Researcher: The target is the E9imm peptide from Actinomycetes: MLDITRAELIELVRRVMAADEDTDTYLQLLDTRTPHPAIADLIFHPPIELRDASAEQIVDAALSYRPIVL

The starting antibody Fv, with heavy (HC) and light (LC) chains each numbered sequentially, is: VH: EVQLLESGGGLVQPGGSLRLSCAASGFTFSYHDMSWVRQAPGKGLEWVSAIWGSGASTYYADSVKGRFTISRDNSKNTLYLQMNSLRAEDTAVYYCAKGYRPSGGFKFWGQGTLVTVSS VL: DIQMTQSPSSLSASVGDRVTITCRASQSIDNYLNWYQQKPGKAPKLLIYAADKLQSGVPSRFSGSGSGTDFTLTISSLQPEDFATYYCQQGYSMVYTFGQGTKVEIK

Predicted complex (target, then binder):
């Protein structure tokens, strides 16, 4: 199985942000290749510090996510 | 194919409670915002409540705040609406609707379930 | 909350007529405006999204225009199946709102 690059993740986010149609397959790839627990929410309901964020900024936020261990 | 199926409607007295369910299939449920939209007999559409794909945030029309609670169980692909302190003006067909991101609209709707609040 | 006002509340028209329905938002909603058709006993059907984009499977006689606060739905040549109630809806805020509806009746 080929590893997915940061550039490929950015392209997936761009496609999701621009699409008028179902992007669940792209979201599933993003979901499985980043540690973020709610990738669709990150893209469509970004926190205020990522308002107007580029696809690059969204991917970097998704890749840098650290889950809270209790 | 996207399918949304509401259930749980019925006749209830004022002040009573009812829980609606919406079974979803044909898409990845947790990726999509969901809404309840209602329509009183002979009246127009009224949006009631929305919830993020993850369930992390919820939104309500002023007419139902404090009385209705939207929730979802992403492991069961099910959307819920808990309706408390029901009033006659809550009488309506309640639709489950899937959010549509390009415009904040609703592309897919269920068939609706009737809630009647009457003495 | 963003209020949506449709005009007219109802209209009578003949097959072949050009029909125009307007929708006004109480504040700018950019292009986050959707149009729906509803027939009695049925769920609403999305016709137009993002103000002017035609939903898949919707006949080309339907078109939308506008941005900001003023929006228009046009049916270029009314057909028998177009007699229905039409709603606008803003998707700008997560507190969504619908216009009150426009009933299009046969003359």
């Amino acid at each position: 199985m080929l590893d997915i690059t940061r550039a490929e993740l950015i392209e997936l986010v761009r496609r999701v942000m621009a699409a008028d149609e179902d992007t669940d397959t792209y979201l599933q790839l993003l979901d499985t290749r980043t540690p973020h627990p709610a990738i669709a929410d990150l893209i469509f309901h970004p926190p205020i510090e990522l308002r107007d964020a580029s696809a690059e900024q969204i991917v970097d936020a998704a890749l840098s996510y650290r889950p809270i261990v209790l | 194919e996207v399918q949304l199926l509401e259930s749980g409607g019925g006749l209830v007295q004022p002040g009573g409670s009812l829980r609606l369910s919406c079974a979803a299939s044909g898409f990845t449920f947790s990726y999509h915002d969901m809404s309840w939209v209602r329509q009183a007999p002979g009246k127009g559409l009224e949006w009631v409540s929305a919830i993020w794909g993850s369930g992390a945030s919820t939104y309500y029309a002023d007419s139902v705040k404090g009385r209705f609670t939207i929730s979802r169980d992403n492991s069961k692909n099910t959307l819920y609406l808990q309706m408390n302190s029901l009033r006659a003006e809550d009488t309506a067909v309640y639709y489950c609707a899937k959010g549509y991101r390009p415009s904040g609209g609703f592309k897919f709707w269920g068939q609706g379930t009737l809630v009647t609040v009457s003495s | 909350d963003i209020q949506m006002t449709q005009s007219p509340s109802s209209l009578s028209a003949s097959v072949g007529d050009r029909v125009t329905i307007t929708c006004r938002a109480s504040q700018s909603i950019d292009n986050y405006l959707n149009w729906y058709q509803q027939k009695p006993g049925k769920a609403p059907k999305l016709l137009i999204y993002a103000a002017d984009k035609l939903q898949s499977g919707v006949p080309s006689r339907f078109s939308g225009s506008g941005s900001g606060t003023d929006f228009t739905l046009t049916i270029s040549s009314l057909q028998p199946e177009d007699f229905a109630t039409y709603y606008c809806q803003q998707g700008y805020s997560m507190v969504y709102t619908f216009g009150q509806g426009t009933k299009v009746e046969i003359k």

Modeller: All structures and binding changes here are computed predictions, not measurements.

Researcher: The first step changes HC tyrosine 31 to phenylalanine and HC glycine 53 to alanine. Is predicted binding tightened or loosened?

Modeller: Tightened, by the look of it, so this becomes the template. In CDR-H1, Phe31 gives up tyrosine's hydrogen bonds to target Gln28 and Asp31 but still rests against both, along with Asp24, Leu27 and Ala40. The hydroxyl seems dispensable. Ala53, in CDR-H2, only grazes target Ala40 and Asp41, and neither change can be credited alone.

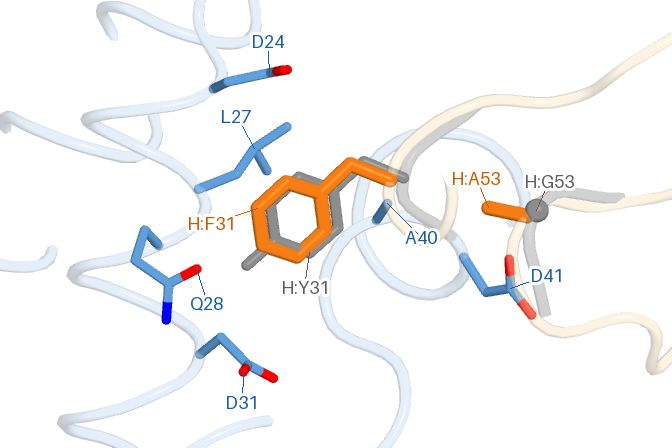
HC tyrosine 31 to phenylalanine and glycine 53 to alanine near target Leu27, Asp31 and Asp41, with old side chains gray, new ones orange and target residues blue. Each close-up shows one of several predicted models, with close polar atoms joined by dashes; the text goes by what most predictions agree on, which may be fewer bonds.

Researcher: What is the expected outcome of HC tryptophan 52 to serine with HC proline 102 to arginine?

Modeller: Likely impaired relative to the template, which stays. Ser52 replaces ring contact with target Asp41 by a hydrogen bond and still touches His45. In CDR-H3, Arg102 gains a salt bridge to target Asp20 and a bond to Ala18's backbone. These gains don't explain the decline; losing proline's rigidity might.

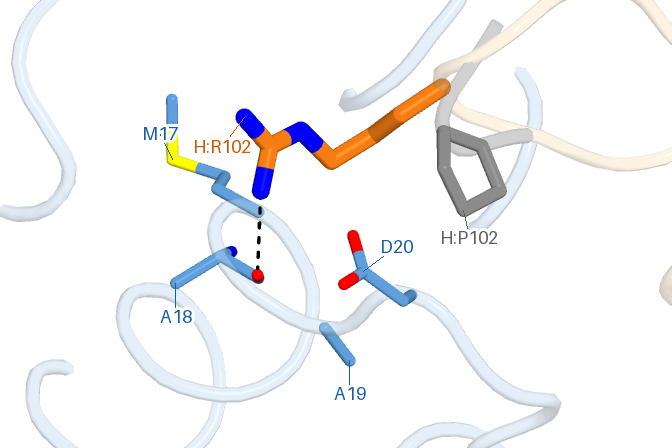
HC proline 102 to arginine beside target Ala18 and Asp20.

Researcher: True or false: HC phenylalanine 27 to lysine with HC phenylalanine 31 to tyrosine would outperform the template.

Modeller: False, it is predicted to underperform. Tyr31 regains its hydrogen bond to target Asp31 but leaves Asp24 and Ala40. Lys27 loses a faint contact with target Asp24, and HC Thr28 loses its backbone bond there. Phenylalanine 27 usually supports the fold of CDR-H1, so lysine may unsettle the loop.

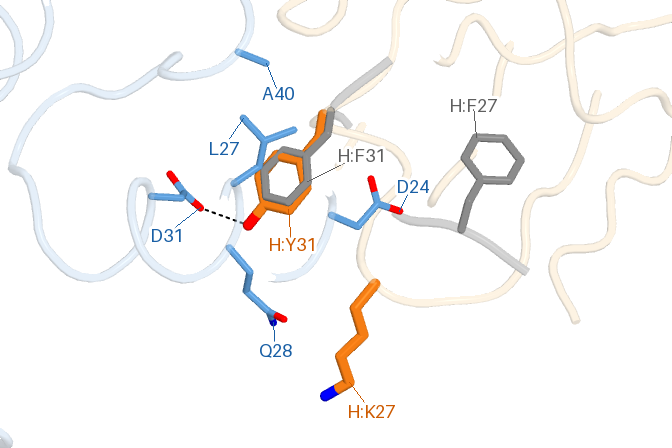
HC phenylalanine 31 to tyrosine and phenylalanine 27 to lysine near target Asp24, Leu27 and Asp31.

Researcher: Do HC threonine 28 to serine and HC alanine 56 to methionine tighten or loosen modelled binding?

Modeller: Seemingly neither, so the template stands. Ser28 keeps threonine's backbone and side-chain hydrogen bonds to target Asp24, suggesting the methyl group adds little. Met56, like alanine, merely brushes target Asp41.

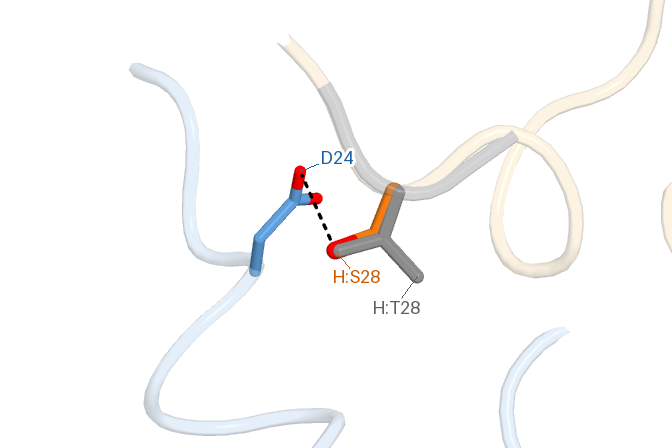
HC threonine 28 to serine beside target Asp24.

Researcher: What is expected from HC serine 54 to lysine with HC tyrosine 100 to histidine?

Modeller: Probably weaker binding, and neither is kept. Lys54 reaches target Ala38 and keeps the backbone bond to Asp41, but loses serine's side-chain bond and forms no salt bridge in return. His100 still bonds to target Asp20's backbone but no longer leans against it, and LC Lys53 loses its salt bridge to that aspartate.

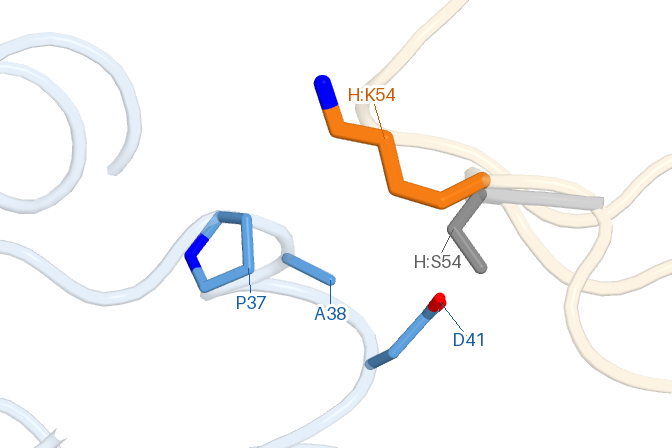
HC serine 54 to lysine beside target Ala38 and Asp41.

Researcher: True or false: HC phenylalanine 31 to leucine with HC tyrosine 100 to tryptophan would beat the template.

Modeller: False, it is expected to fall short. Leu31 holds target Leu27, Gln28 and Asp31 but misses Asp24 and Ala40. The bulkier Trp100 touches target Asp20 and Glu21 without tyrosine's bond to Asp20's backbone, and the LC Lys53 salt bridge again disappears. Either change could be responsible.

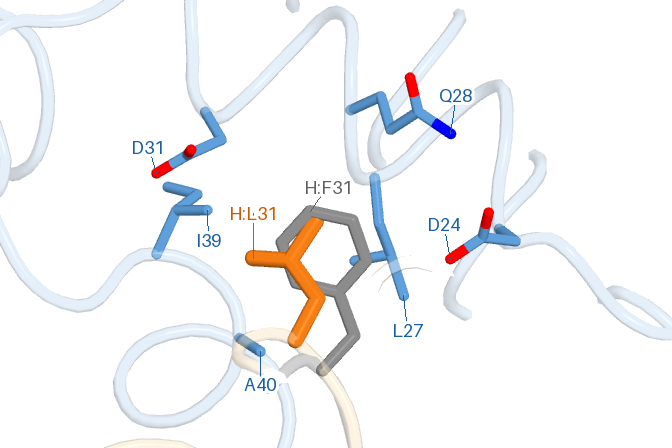
HC phenylalanine 31 to leucine beside target Leu27, Gln28 and Asp31.

Researcher: With HC serine 30 to arginine and HC glycine 104 to tyrosine, is predicted binding tighter or looser?

Modeller: Tighter, it appears, and both enter the template. Neither old residue had a lasting target contact. Arg30 hydrogen-bonds to target Gln28 and forms a salt bridge with Asp31, a natural match for this acidic helix. Tyr104 only skims target Ala18 and Ala19, but its loop's contacts shift: HC Tyr100 trades its bond to Asp20 for contact with Glu21 and Asp22, and HC Arg101 meets Ala19. Both changes may contribute.

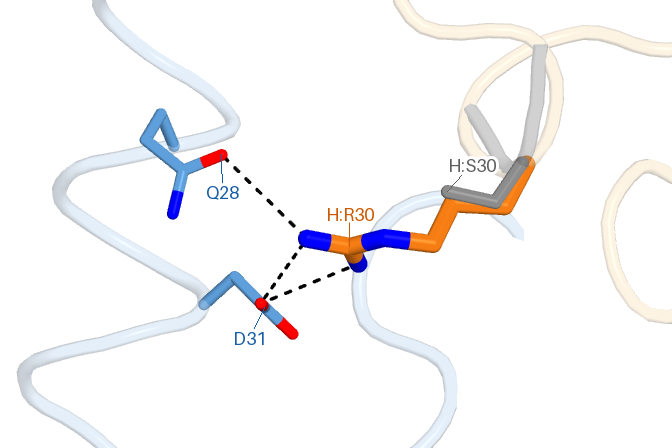
HC serine 30 to arginine beside target Gln28 and Asp31.

Researcher: What is the forecast for HC serine 54 to asparagine with HC proline 102 to tyrosine?

Modeller: Likely much impaired, so both are dropped. Asn54 preserves the bonds to target Asp41 and adds contact with Ala38. Pro102, now lying against target Phe44 and His45, gives way to a tyrosine facing Ala19 and Asp20. HC Tyr100 loses Glu21 and Asp22, and HC Arg101 loses a bond to Met17's backbone. That suggests a disturbed CDR-H3, though asparagine may share the blame.

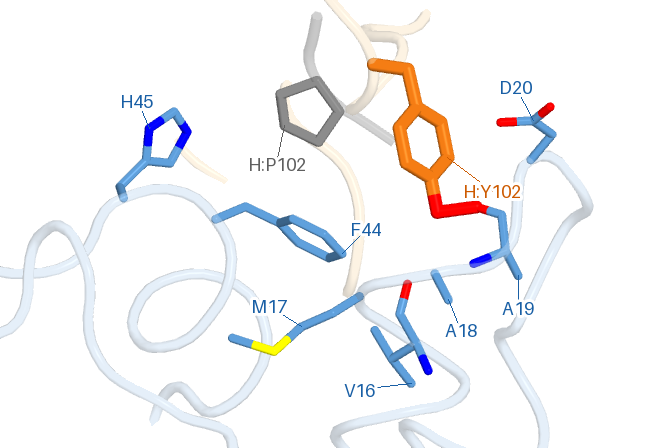
HC proline 102 to tyrosine among target Ala19, Asp20, Phe44 and His45.

Researcher: True or false: HC threonine 28 to valine with LC tyrosine 49 to phenylalanine would do better than the template.

Modeller: False, they are predicted to tie, so the template stays. Val28 keeps the backbone bond to target Asp24, which needs no hydroxyl. Phe49, in the LC framework, loses a hydrogen bond to target Asp20 but remains against it. Neither hydroxyl looks essential here.

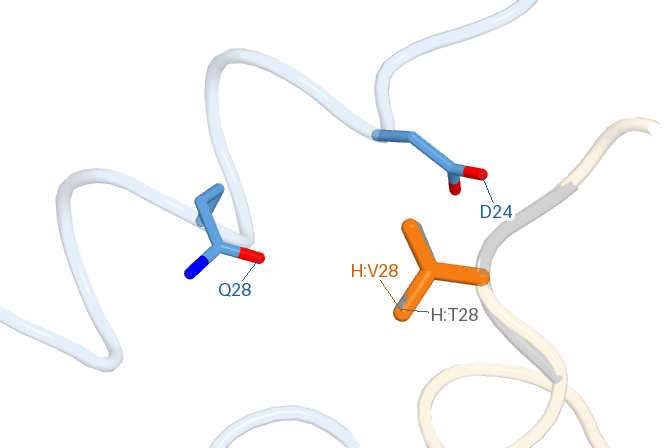
HC threonine 28 to valine near target Asp24 and Gln28.

Researcher: Would HC arginine 30 to threonine with HC serine 54 to asparagine tighten or loosen binding?

Modeller: Loosen it, by the prediction, so neither stays. Thr30 cannot replace arginine's bond to target Gln28 or its salt bridge to Asp31, a plausible cause. Asn54 again keeps the bonds to target Asp41, although HC Trp52 loses touch with that residue.

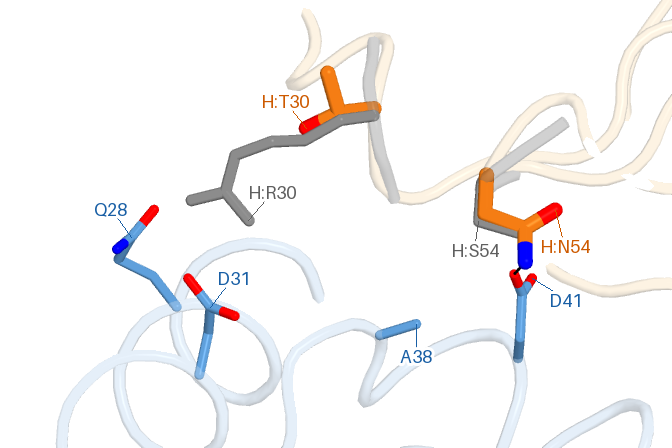
HC serine 54 to asparagine and arginine 30 to threonine near target Gln28, Asp31 and Asp41.

Researcher: What should we expect from HC phenylalanine 31 to proline with HC tyrosine 104 to methionine?

Modeller: Likely far weaker binding than the template's. Pro31 retains only target Leu27, abandoning Asp24, Gln28 and Asp31. Its neighbours HC Arg30 and His32 also lose contacts, so proline may distort the loop as well as covering less of the helix. Met104 lacks even tyrosine's light touch on target Ala18 and Ala19.

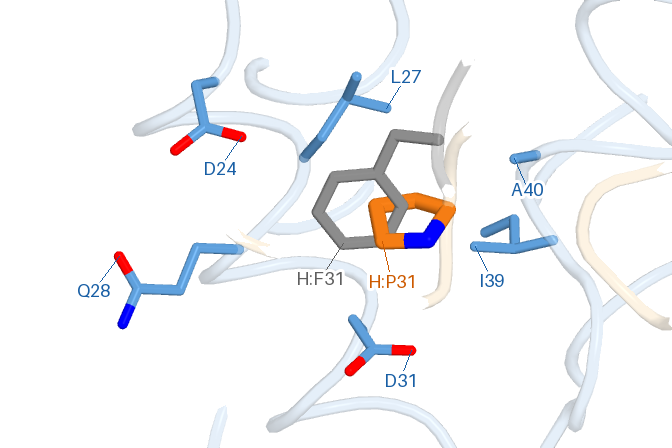
HC phenylalanine 31 to proline near target Asp24, Leu27, Gln28 and Asp31.

Researcher: True or false: HC phenylalanine 27 to lysine with HC serine 54 to lysine would outperform the template.

Modeller: False, it is predicted to do far worse. The variant cannot be placed reliably on the target, so there are no new contacts to interpret. Each lysine appeared in an earlier losing pair; losing both Phe27's presumed loop support and Ser54's side-chain bond to target Asp41 may be too much.

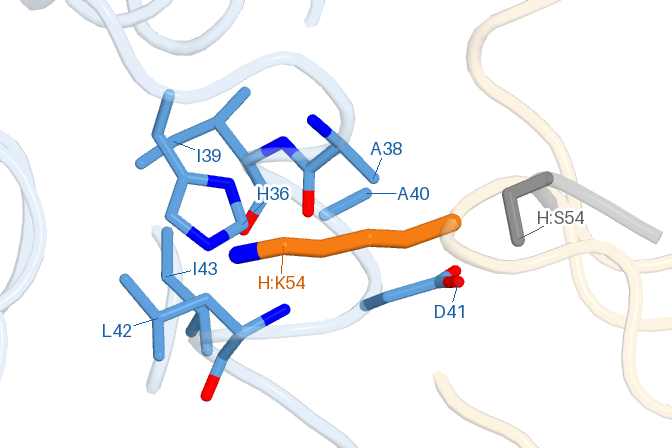
HC serine 54 to lysine, laid onto the template's pose, near target Ala38 and Asp41.

Researcher: With HC phenylalanine 31 to leucine and HC tryptophan 52 to serine, does modelled binding tighten or loosen?

Modeller: It seems to tighten, making this the template. Leu31 releases target Asp24 but keeps Leu27, Gln28 and Asp31, while HC Thr28 gains hydrogen bonds to Asp24 and Gln28. Ser52 offers target Asp41 a hydroxyl in place of a bulky ring and still touches His45. Both changes lost earlier with other partners, so Trp100 and Arg102 may have caused those declines, or the benefit may depend on this combination and template.

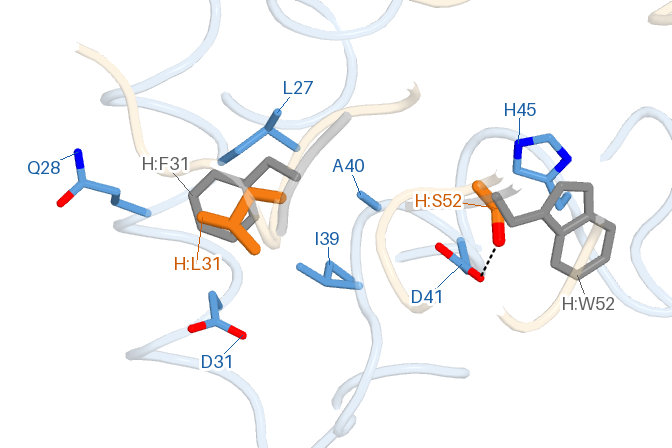
HC phenylalanine 31 to leucine and tryptophan 52 to serine near target Leu27, Asp31, Asp41 and His45.

Researcher: What is the expected result of HC tyrosine 100 to phenylalanine with LC lysine 53 to glutamine?

Modeller: Likely comparable to the template, which remains. Phe100 keeps target Glu21 and gains Ala19, while losing Asp22 and a backbone bond to Thr23. LC Lys53, in CDR-L2, by now hardly reaches target Asp20, so glutamine's lack of contact probably costs little.

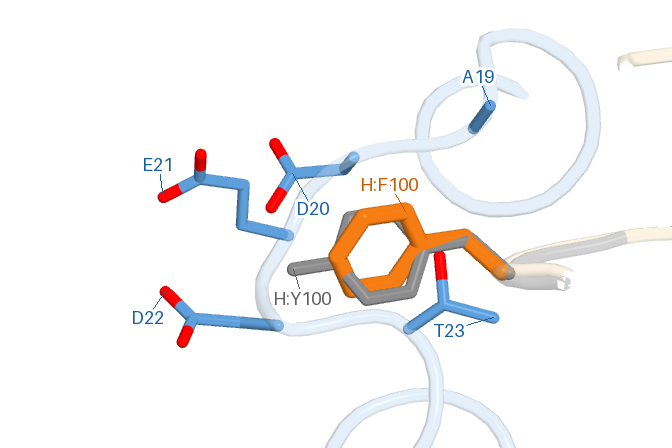
HC tyrosine 100 to phenylalanine beside target Ala19, Glu21, Asp22 and Thr23.

Researcher: True or false: HC arginine 30 to tyrosine with HC aspartate 33 to glutamate would beat the template.

Modeller: False, a tie is predicted, and neither is adopted. Tyr30 replaces the salt bridge to target Asp31 with a hydrogen bond and close contact, so reaching that residue may matter more than charge. Glu33 still bonds to target His45, less snugly, and avoids aspartate's closeness to the like-charged Asp41. Gains and losses may cancel.

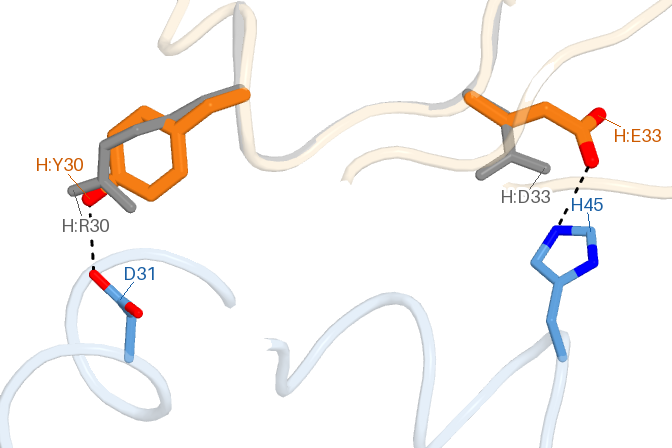
HC aspartate 33 to glutamate and arginine 30 to tyrosine beside target His45 and Asp31.

Researcher: Do HC alanine 56 to tyrosine and HC tyrosine 104 to glutamine tighten or loosen predicted binding?

Modeller: They appear to loosen it, so the template holds. Tyr56 is as marginal to target Asp41 as alanine. Gln104 swaps light contact with target Met17, Ala18 and Ala19 for a hydrogen bond to Ala18's backbone. The contacts don't explain the decline; tyrosine at 104 may help shape its loop.

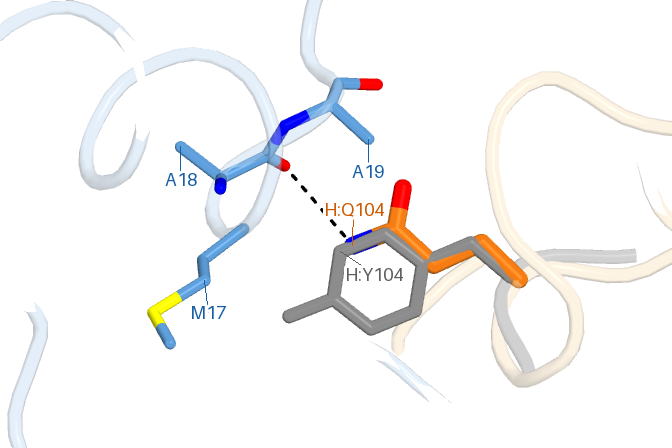
HC tyrosine 104 to glutamine beside target Met17, Ala18 and Ala19.

Researcher: What is expected of HC proline 102 to lysine with HC tyrosine 104 to tryptophan?

Modeller: Likely severely impaired binding, so neither is kept. Lys102 leaves target Phe44 and only grazes Ala18, Ala19 and Asp20, while Trp104 turns from the Met17 to Ala19 stretch toward Phe44. This exchange suggests a rearranged CDR-H3, though the two effects cannot be separated.

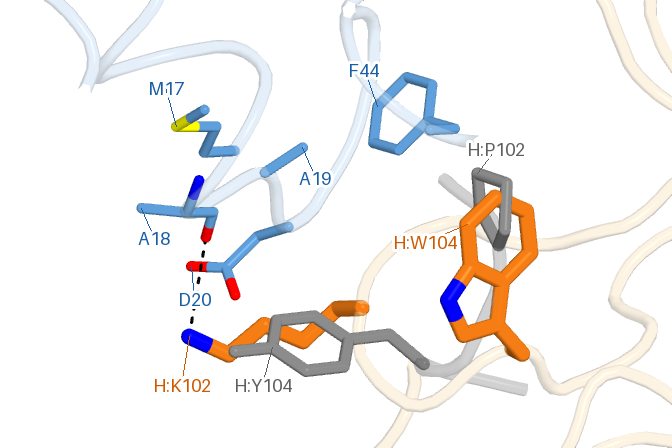
HC tyrosine 104 to tryptophan and proline 102 to lysine near target Ala18, Asp20 and Phe44.

Researcher: Which design is best overall?

Modeller: The template from step 13, carrying HC Arg30, Leu31, Ser52, Ala53 and Tyr104. It has a confidently modelled interface and is predicted to bind far better than the start: VH: EVQLLESGGGLVQPGGSLRLSCAASGFTFRLHDMSWVRQAPGKGLEWVSAISASGASTYYADSVKGRFTISRDNSKNTLYLQMNSLRAEDTAVYYCAKGYRPSYGFKFWGQGTLVTVSS VL: DIQMTQSPSSLSASVGDRVTITCRASQSIDNYLNWYQQKPGKAPKLLIYAADKLQSGVPSRFSGSGSGTDFTLTISSLQPEDFATYYCQQGYSMVYTFGQGTKVEIK

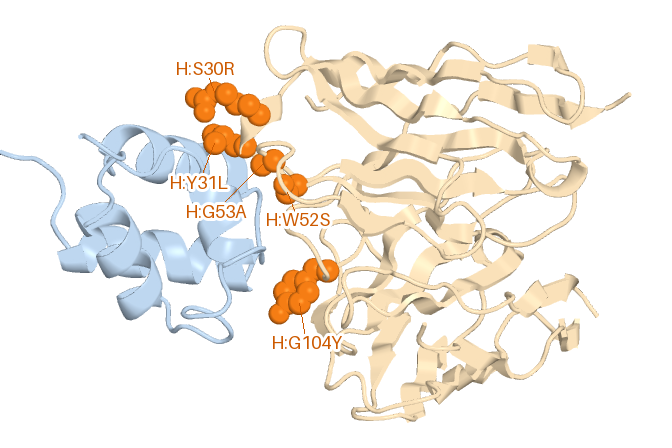
The final complex, target pale blue and binder pale orange, with side chains that differ from the start as orange spheres.

Researcher: What does this target want from a binder?

Modeller: The predictions favor HC contacts across three areas. Along the target's Asp24 to Asp31 helix, they favor leucine or phenylalanine at HC 31 against Leu27, and a long hydrogen-bond donor at HC 30, arginine or tyrosine, reaching Asp31. HC 28 bonds to Asp24 through its backbone and tolerates serine or valine.

Around target Asp41 and His45, they favor small hydroxyl side chains at HC 52 and 54, with an acidic residue at HC 33 bonding to His45.

Across target Met17 to Thr23 and Phe44, they favor tyrosine or phenylalanine at HC 100, proline at 102 and tyrosine at 104. HC Arg101 also makes contacts here but is never varied.

Avoid lysine at HC 27, proline at 31, lysine or asparagine at 54, histidine or tryptophan at 100, and replacing Pro102 or Tyr104, remembering that all this evidence comes from paired changes. Despite the target's acidity, added positive charge alone is no guarantee of better predicted binding.